The target is a MarR family protein from Leptospira: MNGLELFPEQWFVLVRLMKQPGCSQSDLGRDFDDRPSMARALRNMEEKGWIKIQSDPEDKRKNQVYPTKKGSEIYQLMVSVVTEERKRMFKKLSAQDFKTFKRIIDQIYEESLD

The starting binder is a 91-residue minibinder: SDKRRIFILVLYLKIIAKAMDALIYIKDVKGEEVDEETVEHVIHLFKLILNRLKRALKESDDDDDDIEVIKRIISDLKFPYFEFEISFFDD

This is the structural model for those sequences.
């Protein structure tokens, strides 16, 4: 994210395509819960060469979306950057620190149920 | 008071996003198992707080510059959420 100009919609698409290439434009719009924003993002990503779209001549919402080699490389770069940032952030925490953190998360969850 | 509630909810989302970062680190870097129930709790918390925040923002004045900054912060918090999902549900 830092050092790359990547929007949340574009990250969502890359994440979904690494797991399920060829998913429809309709599925992406539904899963993101904002079809107009998704449509704009897909056009931008296609223009950048990050995805390719196989057109459905009868219904554009059924268009299938695939990552390109460039799109896959952008995804892998972002994962690498975030992983190194996490290592720097958390490397000094002990196993006990993480156990305590997990307990606090579970407590916050229990108090948020209503 | 509406802005104070919104700021508190944003703080909660930031904390939850850091919890996601920590759980990814435990799994991917330390190679330790993370309890499936804890992963599900974190996802549910994020969605719960996000939904409360979306509701509070609908009740706010759209012309307020502070609200626009908050909307941008919320958008950025989706980055760790999407990565968290793929880290724990990728088969």
């Amino acid at each position: 994210m830092n050092g790359l100009e990547l929007f949340p919609e574009q990250w969502f698409v890359l994440v979904r395509l690494m797991k399920q290439p060829g998913c429809s434009q309709s599925d992406l719009g539904r899963d993101f819960d904002d079809r107009p924003s998704m449509a704009r993002a897909l056009r931008n990503m296609e223009e950048k060469g990050w995805i390719k779209i196989q057109s459905d001549p009868e219904d554009k919402r059924k268009n299938q979306v695939y990552p390109t080699k460039k799109g896959s490389e952008i995804y892998q770069l972002m994962v690498s950057v975030v992983t190194e940032e996490r290592k720097r952030m958390f490397k000094k925490l002990s196993a006990q620190d993480f156990k305590t953190f997990k307990r606090i998360i579970d407590q916050i969850y229990e108090e948020s149920l209503d | 008071s509406d802005k104070r509630r919104i700021f508190i909810l944003v703080l909660y989302l930031k904390i939850i996003a850091k919890a996601m970062d920590a759980l990814i680190y435990i799994k991917d870097v330390k190679g330790e198992e993370v309890d499936e129930e804890t992963v599900e709790h974190v996802i549910h918390l994020f969605k719960l707080i996000l939904n409360r925040l979306k509701r509070a923002l609908k009740e706010s004045d759209d012309d307020d510059d502070d609200i626009e900054v908050i909307k941008r912060i919320i958008s950025d918090l989706k980055f760790p959420y999407f990565e968290f999902e793929i880290s724990f549900f990728d088969d």

The site was mostly helical. In the starting model, binder helix 1 lay against the target's R86, K87 and a hydrophobic patch of M89, F90, F98 and F101. Helix 2 followed the target from K102 to S112, and helix 3 met target P8, W11, F12, V15 and F32. All structures and outcomes here were computed, so every effect on binding is a prediction that no experiment has tested. Replacements always refer to the binder.

## Trial 1: Y25->F

Y25, on helix 1, rested against target R86, K87, F90 and F98. The calculation disfavored removing its hydroxyl, and the starting design remained the running best. The variant could not be placed reliably. A polar tip may suit the charged neighbors, although the tyrosine had shown no hydrogen bond.

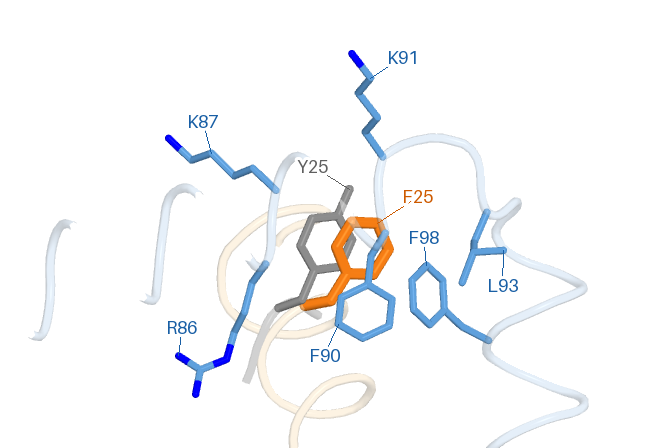
Y25->F overlaid on the earlier pose near target R86, K87, F90 and F98, with the old side chain gray, the new orange and the target blue. Throughout, dashed lines are the polar contacts of just the one model drawn; the text follows the consensus of the predictions, so the two can differ.

## Trial 2: H41->K + F79->Y

H41, on helix 2, hydrogen-bonded to target D106 and touched Y109; F79, on helix 3, contacted target M1, P8 and W11. The modelled interface improved, making this the running best. K41 formed a salt bridge with D106 and kept Y109, while Y79 shifted to target P8, E9 and F32. The charge pair plausibly helped, but neither replacement was tested alone.

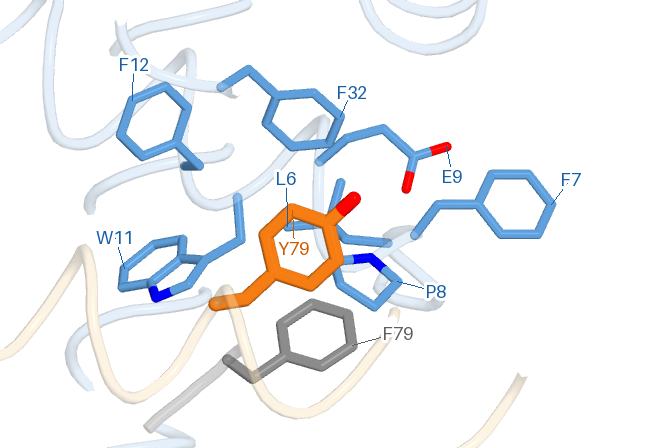
F79->Y beside target P8, E9, W11 and F32.

## Trial 3: L45->I + R52->A

On helix 2, L45 sat against target I108 and Y109, and R52 bonded to the target's S112 backbone and D114. The calculation was indifferent, and the pair was dropped. I45 kept both partners and A52 had none, suggesting that the arginine's bonds were dispensable.

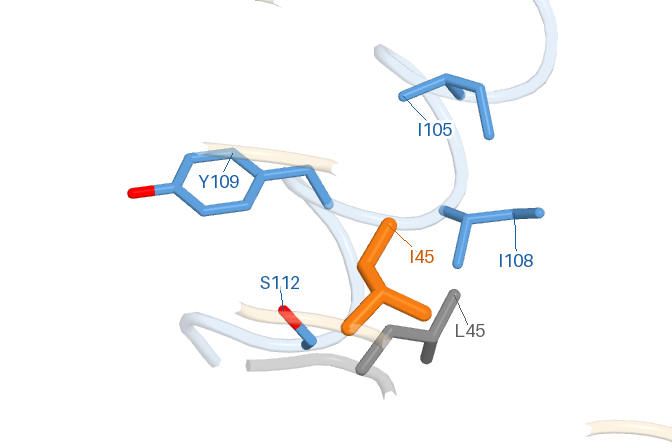
L45->I beside target I108 and Y109.

## Trial 4: I26->L

I26, on helix 1, leaned on target F98. With leucine the modelled interface was essentially unchanged, so isoleucine stayed. L26 met the same ring, which apparently accepted either branching pattern.

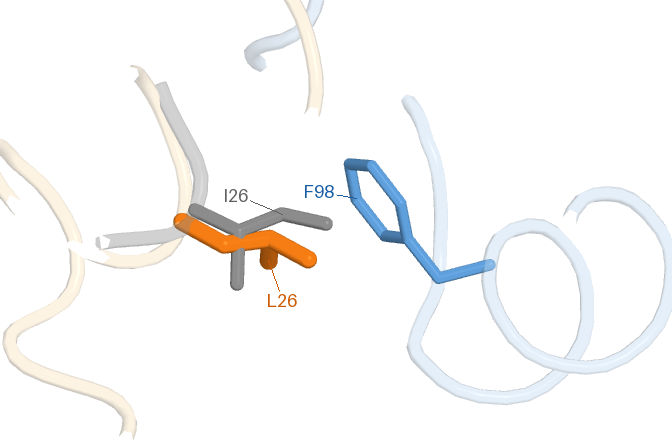
I26->L beside target F98.

## Trial 5: K78->M + F82->N

On helix 3, K78 grazed target F32, D33 and D34, while F82 contacted target F12, D31 and F32. The pair made no appreciable difference to the calculation and was not kept. M78 had no lasting contact and N82 retained only F12, so this aromatic packing seemed to contribute little.

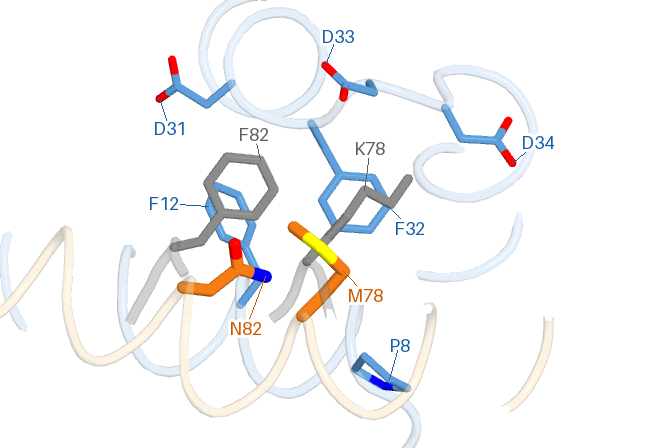
K78->M + F82->N near target F12, D31, F32 and D33.

## Trial 6: K18->R + D91->P

K18, on helix 1, lay against target M89; D91, the binder's last residue, had no stable partner. The modelled interface held level, and the running best stood. R18 only brushed target M89 and F90, and P91 stayed uninvolved, so neither seemed to offer anything new.

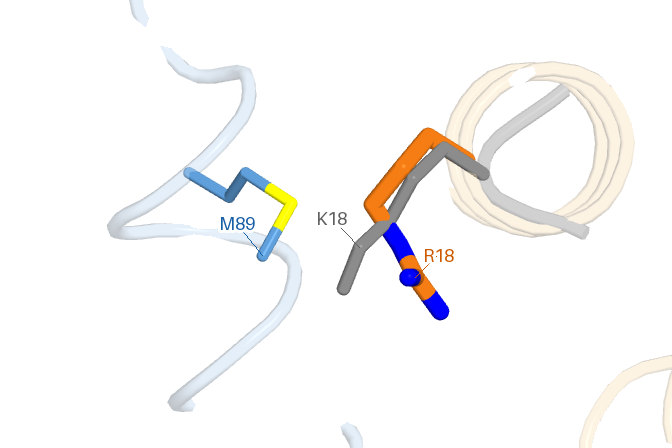
K18->R beside target M89.

## Trial 7: K18->L + Y79->F

K18 touched target M89, and Y79 touched target P8, E9 and F32. The calculation neither favored nor disfavored the pair, which was set aside. L18 kept M89, while F79 settled against target L6, F7, P8 and W11. Either ring appeared acceptable at 79, hinting that K41 had driven the gain in trial 2.

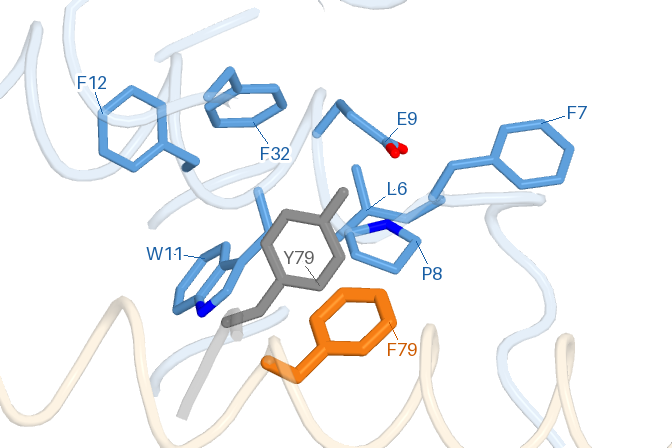
Y79->F among target L6, F7, P8, E9, W11 and F32.

## Trial 8: K18->T + A22->Y

K18 still contacted target M89, and the small A22, a turn along helix 1, faced target F90 and F101. The modelled interface improved greatly, and both replacements entered the running best. Y22 reached target F90, L93, F98 and F101; T18 moved to F90, and binder L23 gained F98. The ring probably filled hydrophobic space that alanine had left empty, though threonine's share was not isolated.

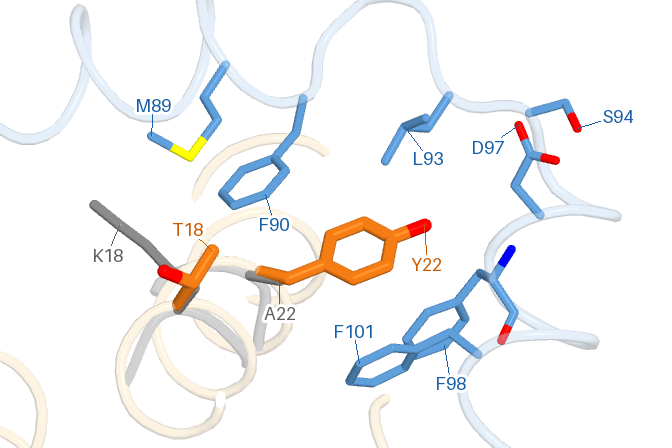
K18->T + A22->Y near target M89, F90, L93, F98 and F101.

## Trial 9: S75->L

S75, on helix 3, had no consistent contact with the target. Leucine was favored by the calculation and carried forward. It reached target P8 and F32, and the backbone of binder Y79 gained a hydrogen bond to target W11. The longer side chain likely covered nonpolar surface beyond serine's reach.

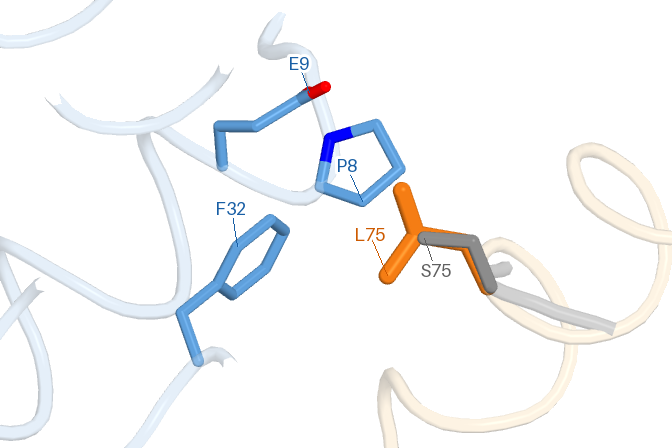
S75->L beside target P8 and F32.

## Trial 10: H44->F

H44, on helix 2, rested on target Y109. The modelled interface deteriorated, and histidine was retained. F44 added target L113, but binder L45 lost Y109, so the larger ring may have disturbed its neighbor's packing.

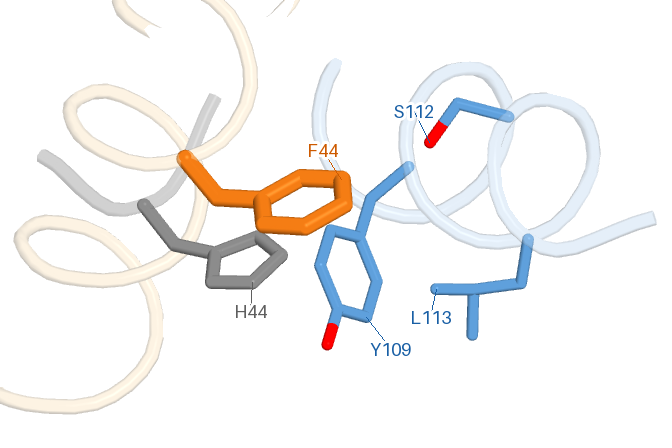
H44->F beside target Y109 and L113.

## Trial 11: E32->I

E32, in the loop after helix 1, had no regular target partner. Isoleucine left the calculation about where it was and was not adopted. It only skimmed target F98, presumably too lightly to matter. Binder L45 lost target Y109 here too, so that loss alone cannot explain trial 10.

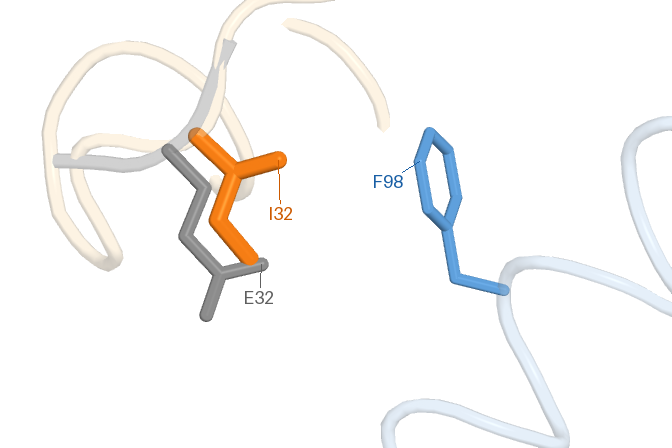
E32->I near target F98.

## Trial 12: L48->K + E85->K

Both residues were peripheral: L48 on helix 2 brushed target S112, and E85 on helix 3 brushed target R16 and K19. The calculation disfavored the pair, and it was discarded. K48 hydrogen-bonded to the S112 backbone, but K85 found no partner and binder L75 lost target P8. A lysine near two positive target residues may have been repelled, though either replacement could be responsible.

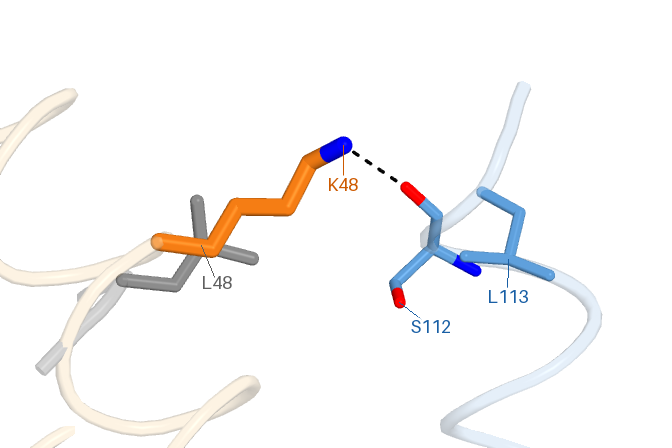
L48->K beside target S112 and L113.

## Trial 13: Y22->L + Y79->F

In the running best, Y22 filled its hydrophobic pocket and also hydrogen-bonded to the target's F98 backbone. Y79 bonded to target L6 and W11 and lay against F7 and P8. The modelled interface deteriorated sharply, so both tyrosines stayed. L22 lost target L93 and the hydrogen bond; F79 kept only packing against P8 and W11. Trial 7 had tolerated F79, which makes position 22 the likelier cause, although Y79 had since gained bonds.

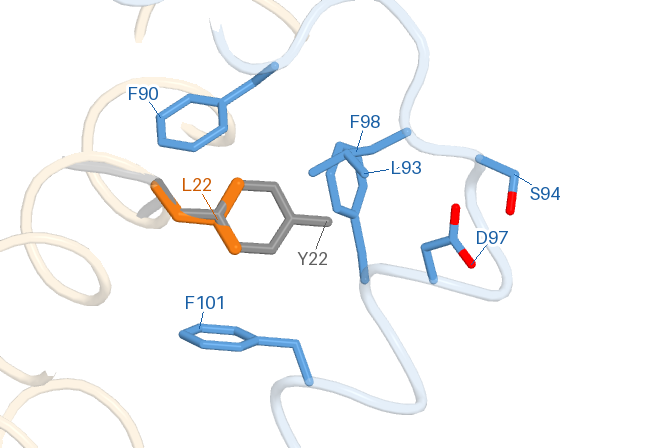
Y22->L among target F90, L93, F98 and F101.

## Trial 14: I86->E

I86, on helix 3, contacted target V15. Glutamate was disfavored by the calculation and not kept. It retained V15 and formed a salt bridge with target K19, but binder Y79 lost both hydrogen bonds. The bridge perhaps failed to repay the cost of putting a charge against valine.

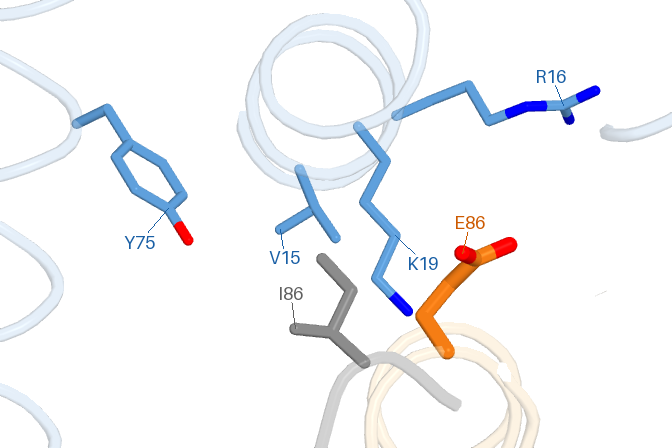
I86->E beside target V15 and K19.

## Trial 15: V29->I

V29, late in helix 1, touched target K87. With one more carbon the modelled interface deteriorated, and valine stayed. I29 reached target T83, R86 and K87, while binder R72 lost its salt bridge to target E9 and helix 3 lost contacts with target W11. The extra bulk may have shifted the whole binder.

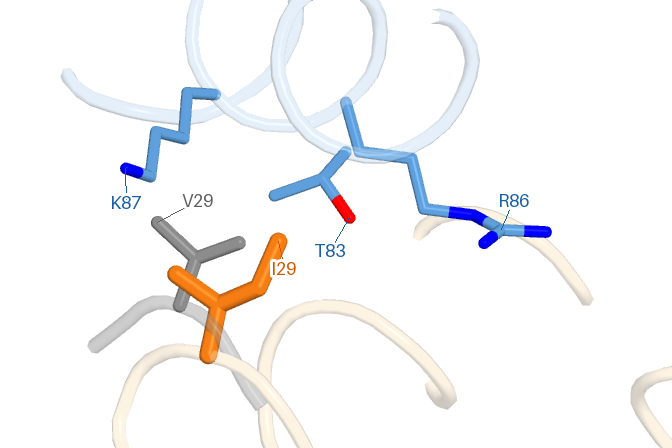
V29->I beside target T83, R86 and K87.

## Trial 16: L45->F

L45 lay against target I108 and Y109. The calculation disfavored phenylalanine, leaving the running best intact. F45 kept both and added target S112, but the bridge from binder R72 to target E9 disappeared. Since isoleucine had been tolerated, this spot probably suited a compact aliphatic side chain.

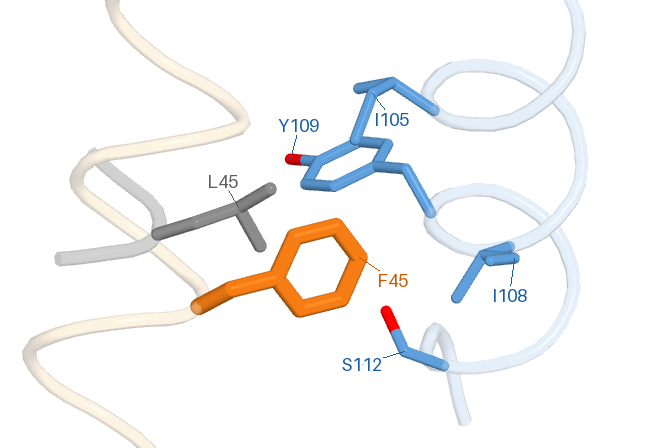
L45->F beside target I108, Y109 and S112.

## Trial 17: Y22->F + L75->H

Y22 occupied its pocket and bonded to the target's F98 backbone, while L75 covered target P8 and F32. The pair was strongly disfavored by the calculation and dropped. F22 kept all four packing partners but lost the hydrogen bond, and H75 lost P8. Together with trial 13, this suggested that the hydroxyl mattered, though the more polar residue at 75 may also have been costly.

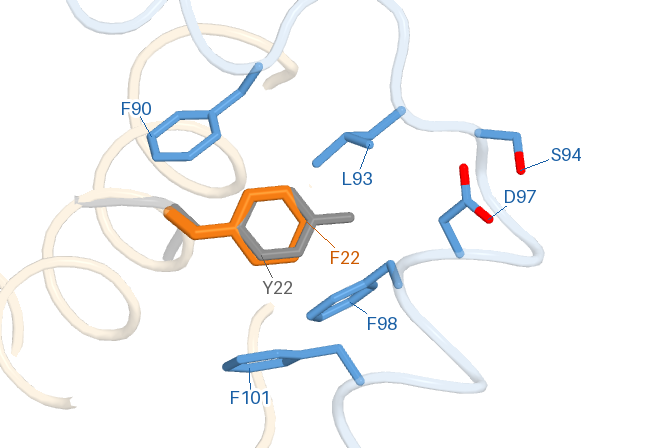
Y22->F among target F90, L93, F98 and F101.

## Trial 18: L45->R + E85->H

L45 contacted target I108 and Y109, and E85 lightly touched target R16 and K19. The modelled interface deteriorated severely, and neither replacement was kept. No dependable pose emerged. Burying arginine against nonpolar surface is a likely cause, but losing the glutamate may have contributed.

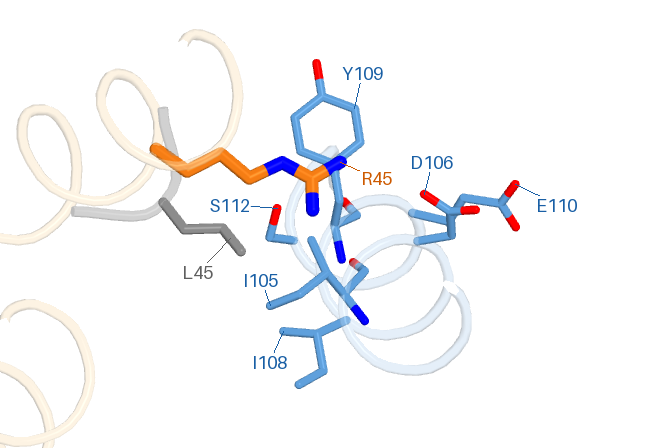
L45->R overlaid on the earlier pose near target I108 and Y109.

## Trial 19: K41->I

K41 formed a salt bridge with target D106 and lay along Y109. Isoleucine was heavily disfavored by the calculation, so lysine remained. The model gave no trustworthy placement. Histidine and lysine could both bond to the aspartate, whereas isoleucine would presumably cover it without offering a partner.

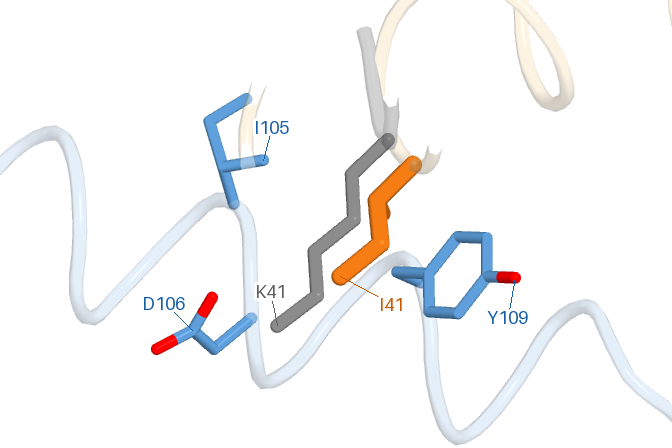
K41->I overlaid on the earlier pose near target D106 and Y109.

## What the target wants

The best design overall came from trial 9 and carried K18->T + A22->Y + H41->K + S75->L + F79->Y. Its interface was confidently modelled and greatly improved over the start.

Its sequence was: SDKRRIFILVLYLKIIATAMDYLIYIKDVKGEEVDEETVEKVIHLFKLILNRLKRALKESDDDDDDIEVIKRIILDLKYPYFEFEISFFDD

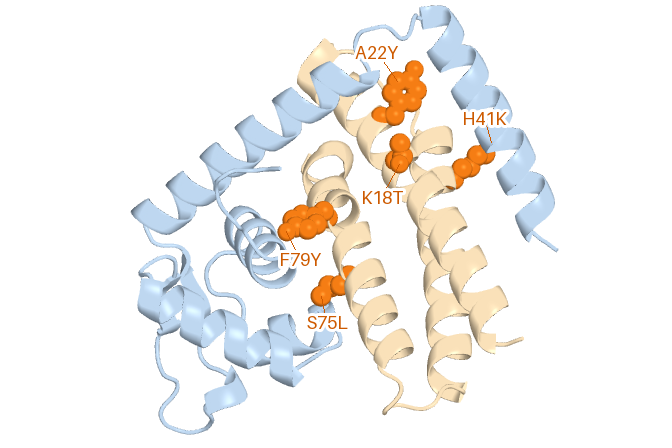
The final complex, with the target pale blue, the binder pale orange and the changed side chains as orange spheres.

On helix 1, the predictions favor tyrosine at 22, filling the target's F90, L93, F98 and F101 pocket while bonding to its backbone. They also favor tyrosine at 25 and a small valine at 29 beside target K87. On helix 2, they favor lysine at 41 against target D106, histidine over phenylalanine at 44, and leucine or isoleucine at 45 against target I108 and Y109. On helix 3, they favor leucine at 75 over target P8 and F32, an aromatic ring at 79, and isoleucine over glutamate at 86 against target V15. Binder positions 26, 32, 52, 78, 82 and 91 appeared tolerant of the changes tried.

The predictions argue against removing the hydroxyl at 25 and probably at 22, leaving target D106 without a polar partner, enlarging binder residues 29, 44 or 45, and placing charge against nonpolar surface. Added contacts helped in the models where a small residue faced open hydrophobic surface, but tended to hurt where the existing side chain already fitted.